The target was glycine cleavage system protein H from a Planctomycetota bacterium.

Target sequence: MAGDPPIATPADRHYERTRHVWAHRNADSGRVRIGIDALALESLGELAYVALRATGSSVARGESVGTLEAAKMTSDIATPIAGKIVARNDVVLGDPLAVNREPYGGGWLLELEPSAWEDDAAELVTGSDVAEWAAGEAARIAAEGRLD

Starting antibody Fv, with each chain numbered sequentially: VH: EVKLHQSGAELVNPGASVKISCKAPGYSVTGSLMEWVKQRPGHGLEWIGEIIAKIEYLNYNEKFKDKATFTADTSSNTAYMQLSSLTSDDSAVYYCAKFLFLYWGQGTTVTVSS VL: DIELTQSPSSMYASLGERVTITCKASQDIGKALNWFQQKPGKSPKTLIYHTDKLEDGVPSRFSGSGSGQDYSLIISSLEFEDMGIYYCLQFRTPPFTFGGGTKLELK

This is the structural model for those sequences.
């Protein structure tokens, strides 16, 4: 492999094209976890605080479900899918850097019971389309410099 | 630069309630995190809690959960803190702050008469 | 709750002197720490945010450092306008907590 590791964008989940919030559906439960992808974290840098909407809330696709605080930046978390929030990740609430360390694993933010998964997922990037989309976004972010 | 403007000083009777406002003209008050802080002479600074009104996010310091209530009015872009069942211990200067305490309001002095 | 212990609680210093104020947390706070200056009758003014980042408009004689549980605010060459009370704040874990303050007076 090359000496410079690429910014990871696993193809096994769905990505919102501009806000860089990923959705990963658990096939057994039907529940969906969401988090921030590594490209967004490259722009934001190290997170200092994560604020998340309470469990039990029903949210529409694109609705704000929390904020990420880094340095002098606040970034809105817009859910890529509609549903009911059923869990918040207490690990990242107590240690925001877990998002930076494992954005696709232990750094997940919320878990939702989806209300319109098929329709919402159709609007997201997944599978074989991820690599091209991710390369375009990496080029855009590099051209714009750091967003912090 | 964010400038936070708080309502004016209050002189109130024991047992009453008071409502303190916080505005930031040109900046969304209800769509991002707002912190509330108490300061009494000799007792330093105490965090009361925080709110993001748009997403119904509330986090109270347990010490103040029965004393303070956070609300906001999206149409006026104003955050509020109500203090209830006032006693002399509630006499203090109260601040709002944003960006994890980076910018502070000018403070609102509450004096509970005897 | 995370306790912040500031040292010293008060001090006298001369103009031009290097001043160091420390803030010790009861547990690792991951650099989630701000420093404020407060003058009589005024609201707190942020000097340093996120351990070591200088707020806009704050003189470069102010700096911050630290990690884990141990943090410091440094004034490299004290000026008359630096008199006041200095506070640290941790924002890693609610409830957010402040240090007890350090009163800095001219010798």
């Amino acid at each position: 492999m090359a000496g410079d590791p690429p910014i990871a964008t696993p193809a096994d989940r769905h990505y919102e094209r501009t806000r860089h919030v990923w959705a990963h559906r658990n096939a057994d439960s039907g529940r969906v976890r969401i988090g921030i992808d590594a490209l967004a974290l490259e722009s934001l840098g190290e997170l200092a605080y994560v604020a998340l909407r309470a469990t039990g809330s029903s949210v529409a696709r694109g609705e704000s479900v929390g904020t990420l605080e880094a340095a002098k930046m606040t970034s809105d978390i817009a859910t890529p899918i509609a549903g009911k929030i059923v869990a918040r990740n207490d690990v990242v609430l107590g240690d925001p850097l877990a998002v930076n360390r494992e954005p696709y694993g232990g750094g997940w933010l919320l878990e939702l019971e989806p209300s319109a998964w098929e329709d919402d997922a159709a609007e997201l990037v997944t599978g074989s389309d991820v690599a091209e989309w991710a390369a375009g976004e990496a080029a855009r972010i590099a051209a714009e410099g750091r967003l912090d | 630069e964010v400038k936070l403007h708080q309502s004016g000083a209050e002189l109130v009777n024991p047992g009453a309630s008071v409502k303190i406002s916080c505005k930031a003209p040109g900046y969304s008050v209800t769509g991002s995190l707002m912190e509330w802080v108490k300061q009494r002479p000799g007792h330093g600074l105490e965090w009361i809690g925080e709110i993001i009104a748009k997403i119904e996010y509330l986090n109270y310091n347990e010490k103040f959960k029965d004393k303070a209530t956070f609300t906001a009015d999206t149409s006026s872009n104003t955050a509020y803190m109500q203090l209830s069942s006032l006693t002399s211990d509630d006499s203090a200067v109260y601040y709002c702050a944003k960006f994890l305490f980076l910018y502070w309001g000018q403070g609102t002095t509450v004096t509970v008469s005897s | 709750d995370i306790e912040l212990t500031q040292s010293p609680s008060s001090m006298y210093a001369s103009l031009g002197e290097r001043v160091t104020i420390t803030c010790k947390a009861s547990q690792d706070i991951g650099k989630a720490l701000n420093w404020f200056q407060q003058k009589p009758g005024k609201s707190p003014k942020t000097l340093i945010y996120h351990t070591d980042k200088l707020e806009d408009g704050v003189p470069s004689r102010f700096s911050g450092s630290g990690s884990g549980q141990d943090y410091s605010l440094i004034i490299s060459s004290l000026e008359f306008e630096d008199m006041g009370i200095y506070y640290c704040l941790q924002f890693r874990t609610p409830p957010f907590t402040f240090g007890g303050g350090t009163k800095l007076e001219l010798k």

All structures and effects reported here came from computational prediction, not measurement.

The first mutant was heavy L100H, in CDR-H3, where leucine lay against target Tyr49 and Glu69. Its interface was predicted to bind far worse, and the starting design remained the running best. No reliable pose emerged. A polar imidazole was probably a poor substitute for an aliphatic side chain beside the tyrosine ring.

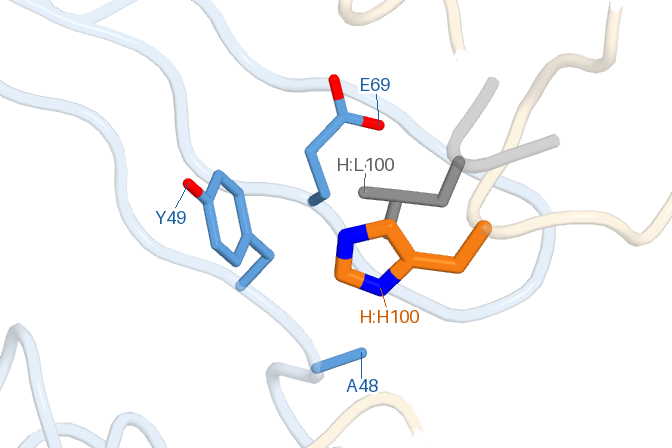
Heavy L100H near target Ala48, Tyr49 and Glu69, with the old side chain gray, the new one orange and target residues blue. In every panel, a dashed line is a polar contact in that particular model; the discussion ignores those that don't recur across predictions.

Light E55R changed a CDR-L2 glutamate that formed a salt bridge with target Lys72. The predicted outcome was a large loss of affinity, and the replacement was dropped. The complex could not be modelled with confidence, but the charge reversal likely turned attraction to the lysine into repulsion.

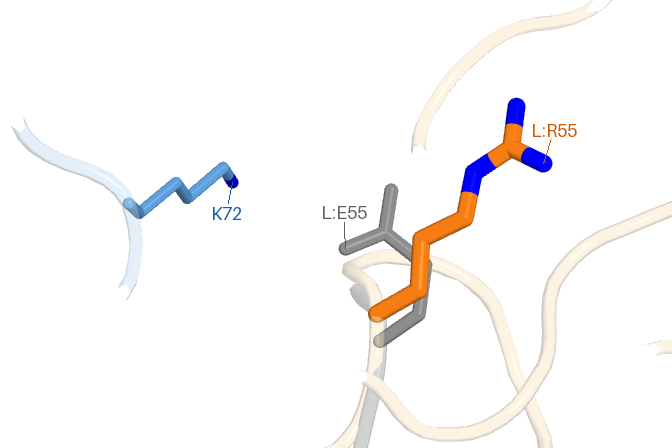
Light E55R and target Lys72.

Light H50W replaced a CDR-L2 histidine that touched target Ala71. This mutant was predicted to roughly match the running best and was not kept. Tryptophan hydrogen-bonded to target Glu46 and rested on Ala48, while heavy Leu100 shifted from target Glu69 to Ala48. The contacts seemed to have been traded with little net benefit.

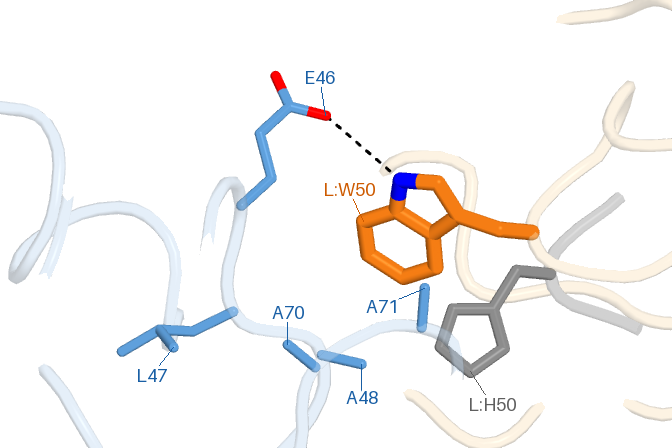
Light H50W near target Glu46, Ala48 and Ala71.

Heavy I55S altered a CDR-H2 isoleucine that sat against target Ser64 and Gly66. The resulting interface was predicted to bind better, and the mutant became the running best. Serine hydrogen-bonded to target Ser64 and the Gly66 backbone and touched Val65. Salt bridges also appeared from heavy Lys54 to target Asp76 and from heavy Glu56 to target Arg53. A small polar residue may have let the loop settle against the target strand, bringing its charged neighbours within reach.

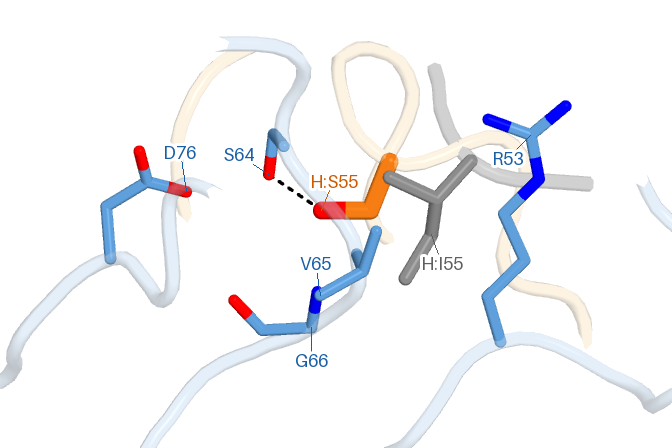
Heavy I55S among target Arg53, Ser64, Val65, Gly66 and Asp76.

Heavy S55H replaced that serine, with its hydrogen bonds to target Ser64 and Gly66. The prediction was a large loss of affinity, so serine stayed. There was no dependable pose. Histidine can form hydrogen bonds, but its ring probably could not reproduce the close fit of a short hydroxyl.

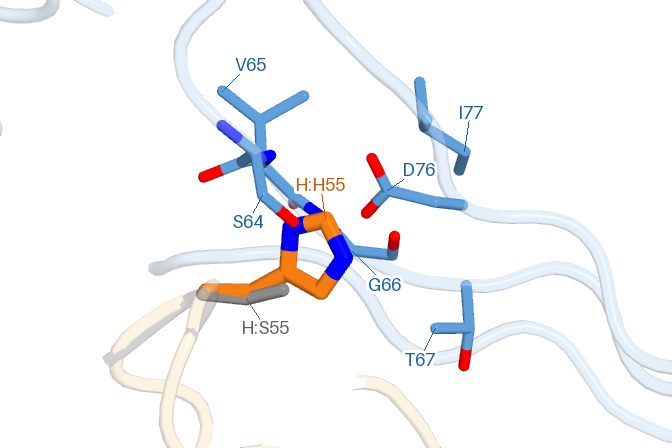
Heavy S55H laid onto the earlier pose, near target Ser64, Val65 and Gly66.

Light H50Y returned to the histidine beside target Ala71. The running best was predicted to bind about as well as this mutant and was retained. Tyrosine lay against target Ala48 instead. As with tryptophan, a different ring apparently changed partners without adding much.

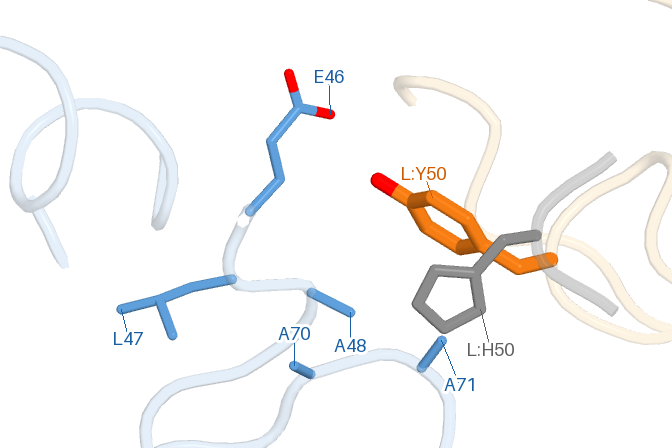
Light H50Y near target Glu46, Ala48 and Ala71.

The next mutant combined heavy S55N and Y57K with light Y49F and F91E. Heavy Ser55 had bonded to target Ser64 and Gly66, and heavy Tyr57 had hydrogen-bonded to target Tyr49 and touched Ala51 and Leu52. Light Tyr49, a framework residue, had contacted target Ala71 and Lys72, and light Phe91 had covered target Ala48. The interface was predicted to bind far worse, and the set was discarded. No trustworthy pose was found. Putting charges where rings had met nonpolar surface was a plausible cause, though no replacement could be blamed individually.

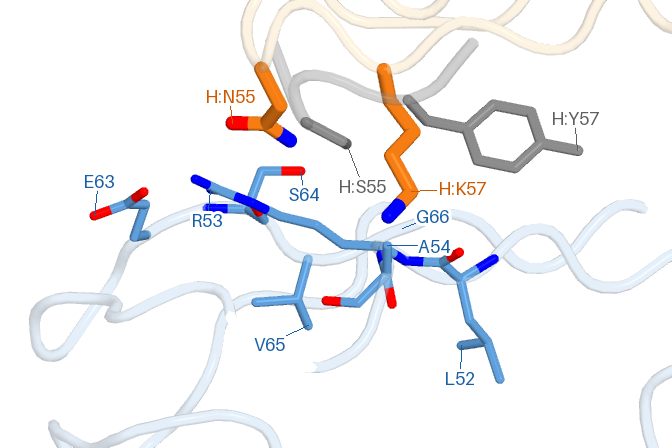
Heavy S55N and Y57K laid onto the earlier pose, near target Leu52, Arg53, Ser64 and Gly66.

Heavy S32G and F99H were then made together with light D56E and F91L. Heavy Ser32 had only grazed target Thr74, heavy Phe99 and light Asp56 had met target Lys72 through packing and a salt bridge respectively, and light Phe91 had touched target Ala48. A large loss of affinity was predicted, and none was kept. The pose was uncertain. Disturbing the lysine's surroundings from both chains may have mattered, but the effects could not be separated.

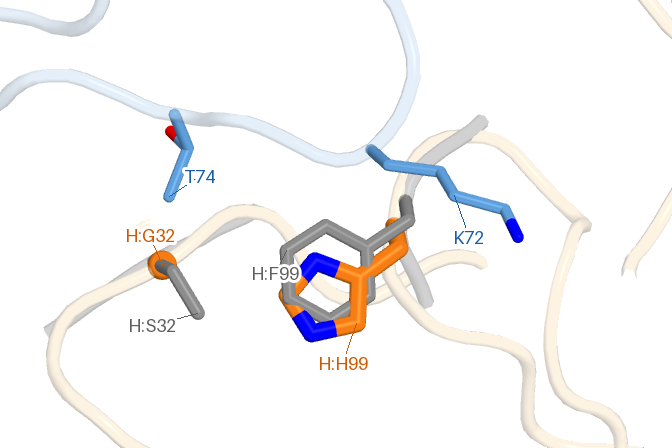
Heavy F99H and S32G laid onto the earlier pose, near target Lys72 and Thr74.

Heavy L102Q changed a CDR-H3 leucine that leaned on target Lys72. The running best was predicted to remain by far the better binder. The mutant had no reliable pose. Lysine carries a long hydrocarbon stem beneath its charge, which leucine probably covered better than a polar amide could.

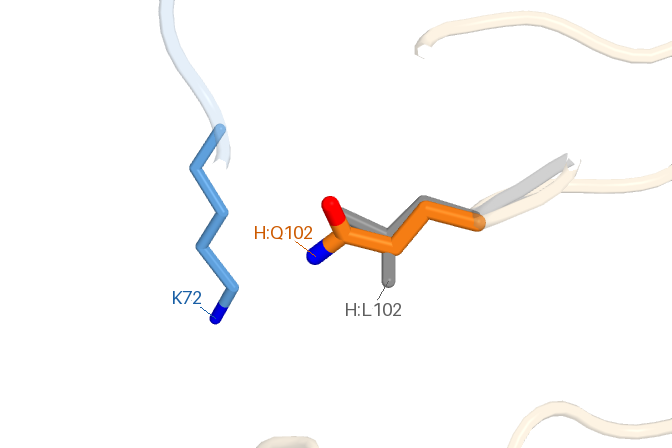
Heavy L102Q laid onto the earlier pose, beside target Lys72.

Another mutant joined heavy L33N and F99H to light Y49W and R92P. Heavy Leu33 had touched target Tyr49 and Glu69, heavy Phe99 target Lys72, and light Tyr49 target Ala71 and Lys72. Light Arg92 had formed a salt bridge with target Asp95. This interface was predicted to bind far worse and was set aside. No convincing pose resulted. Lost nonpolar packing, a lost charge pair or proline's constraint on CDR-L3 could each have contributed.

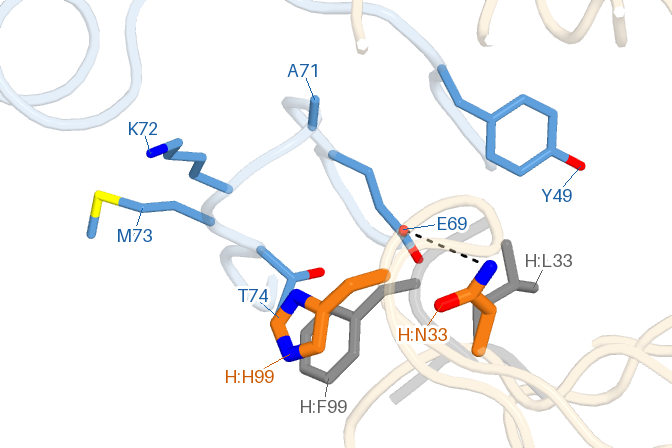
Heavy F99H and L33N near target Tyr49, Glu69, Lys72 and Thr74.

Heavy S55V revisited the serine bonded to target Ser64 and Gly66. The predicted outcome was a large drop in affinity, and serine was again retained. The pose was unreliable. Valine lacks the hydroxyl and branches close to the backbone, which may have unsettled the loop. That explanation was incomplete, since the similarly branched isoleucine had given a bound pose in the starting design.

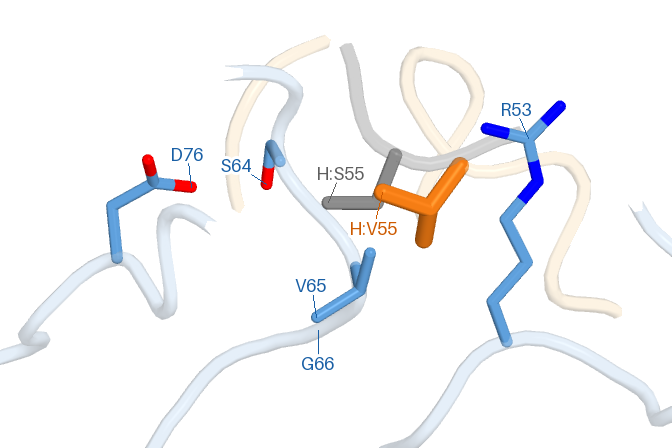
Heavy S55V near target Arg53, Ser64, Val65 and Gly66.

Light E55Q altered the glutamate paired with target Lys72. The running best was predicted to be the better binder and stayed in place. Glutamine made no consistent contact with the target. Because it resembles glutamate in shape, the loss pointed to the negative charge, and removing that charge cost less than reversing it had.

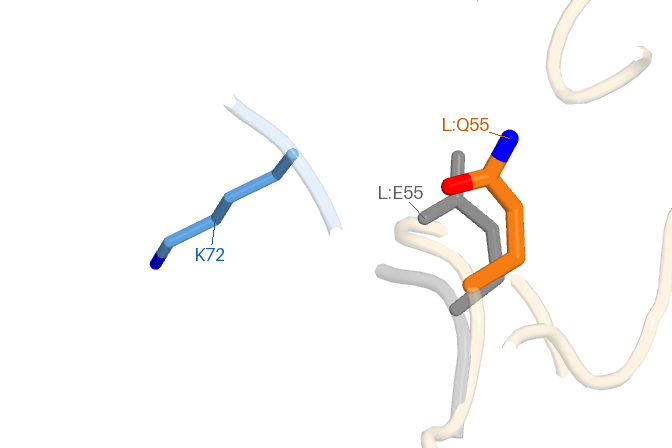
Light E55Q and target Lys72.

Heavy E56D and L102I were next combined with light H50Y and F91Y. Heavy Glu56 had packed and formed a salt bridge with target Arg53, heavy Leu102 had touched target Lys72, light His50 target Ala71, and light Phe91 target Ala48. The interface was predicted to bind better, and all four entered the running best. Heavy Asp56 kept the salt bridge, while heavy Ile102 and light Tyr91 kept their predecessors' partners. Light Tyr50 now hydrogen-bonded to target Glu46 and touched Ala48 and Ala71. These conservative replacements may have refined the fit together. None could take sole credit, and H50Y alone had made little difference.

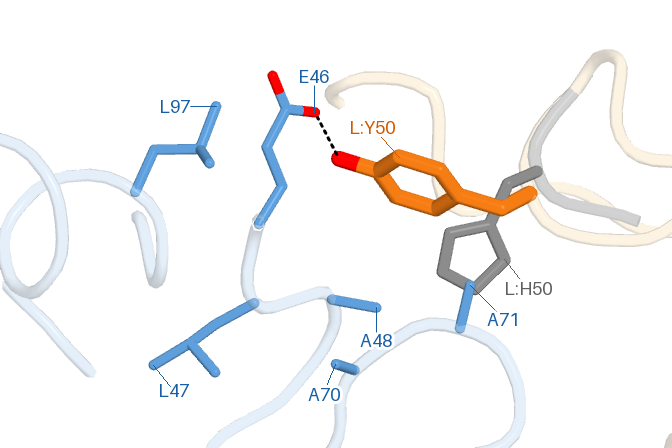
Light H50Y near target Glu46, Ala48, Ala71 and Leu97.

Light Y50L replaced the tyrosine spanning target Glu46, Ala48 and Ala71. Essentially no change in affinity was predicted, and tyrosine stayed. Leucine touched only Ala71. Heavy Phe99 and Ile102 gained contact with that alanine, while light Lys53 lost it and light Tyr91 left target Ala48. Neighbours apparently compensated, and the hydrogen bond to Glu46 seemed dispensable.

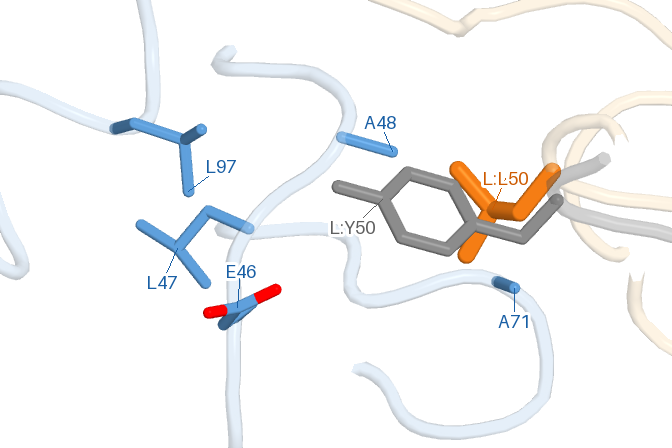
Light Y50L near target Glu46, Ala48 and Ala71.

Heavy I52Y changed a CDR-H2 isoleucine resting on target Gly66 and Thr67. The mutant was predicted to outperform the running best and took its place. Tyrosine preserved that packing and added a hydrogen bond to target Asp76, against which heavy Lys54 now also packed. Heavy Ser55 lost its hydrogen bond to target Ser64. The longer side chain probably helped by covering the strand while reaching the carboxylate with its hydroxyl.

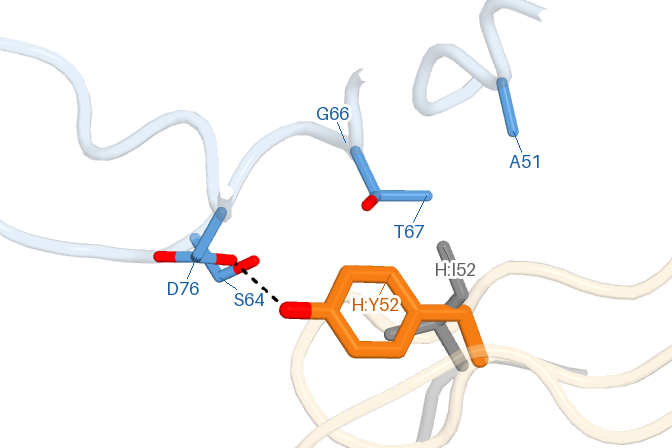
Heavy I52Y near target Ser64, Gly66, Thr67 and Asp76.

This mutant was the best overall, carrying heavy I52Y, I55S, E56D and L102I with light H50Y and F91Y. It had a confidently modelled interface and was predicted to bind far better than the starting design.

Final sequence: VH: EVKLHQSGAELVNPGASVKISCKAPGYSVTGSLMEWVKQRPGHGLEWIGEIYAKSDYLNYNEKFKDKATFTADTSSNTAYMQLSSLTSDDSAVYYCAKFLFIYWGQGTTVTVSS VL: DIELTQSPSSMYASLGERVTITCKASQDIGKALNWFQQKPGKSPKTLIYYTDKLEDGVPSRFSGSGSGQDYSLIISSLEFEDMGIYYCLQYRTPPFTFGGGTKLELK

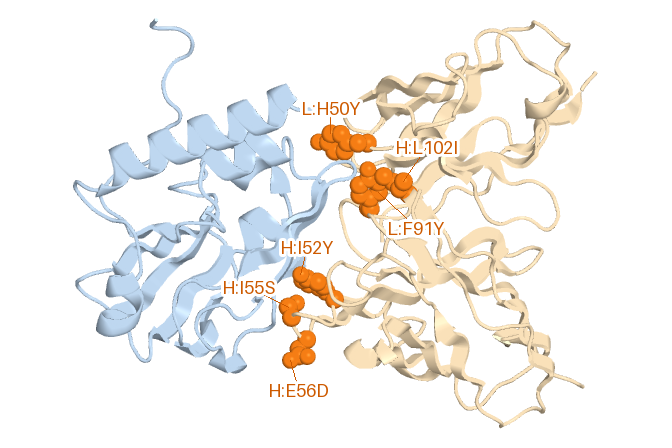
The final complex, with the target pale blue, the binder pale orange and side chains that differ from the start as orange spheres.

Taken together, the predictions favored nonpolar cover around target Tyr49 and Lys72. Target Tyr49 was surrounded by heavy Leu33 and Leu100 and light Pro94 and Phe96, with hydrogen bonds from heavy Glu50 and Tyr57. Target Lys72 was packed by heavy Phe99 and Ile102 and light Tyr49, and paired with the acidic light Glu55 and Asp56.

Along target Ser64 to Thr67, the predictions favored a small serine at heavy 55 and a tyrosine at heavy 52 that could reach target Asp76. Complementary charges completed the interface, pairing heavy Lys54 with target Asp76, heavy Asp56 with target Arg53 and light Arg92 with target Asp95, although Lys54 also lay near the like charge of target Arg19. Light 50 was permissive, accepting histidine, tryptophan, tyrosine or leucine.

The predictions argued against polar replacements such as histidine at heavy 100 or glutamine at heavy 102, against histidine or valine at heavy 55, and against neutralizing or reversing the charge at light 55.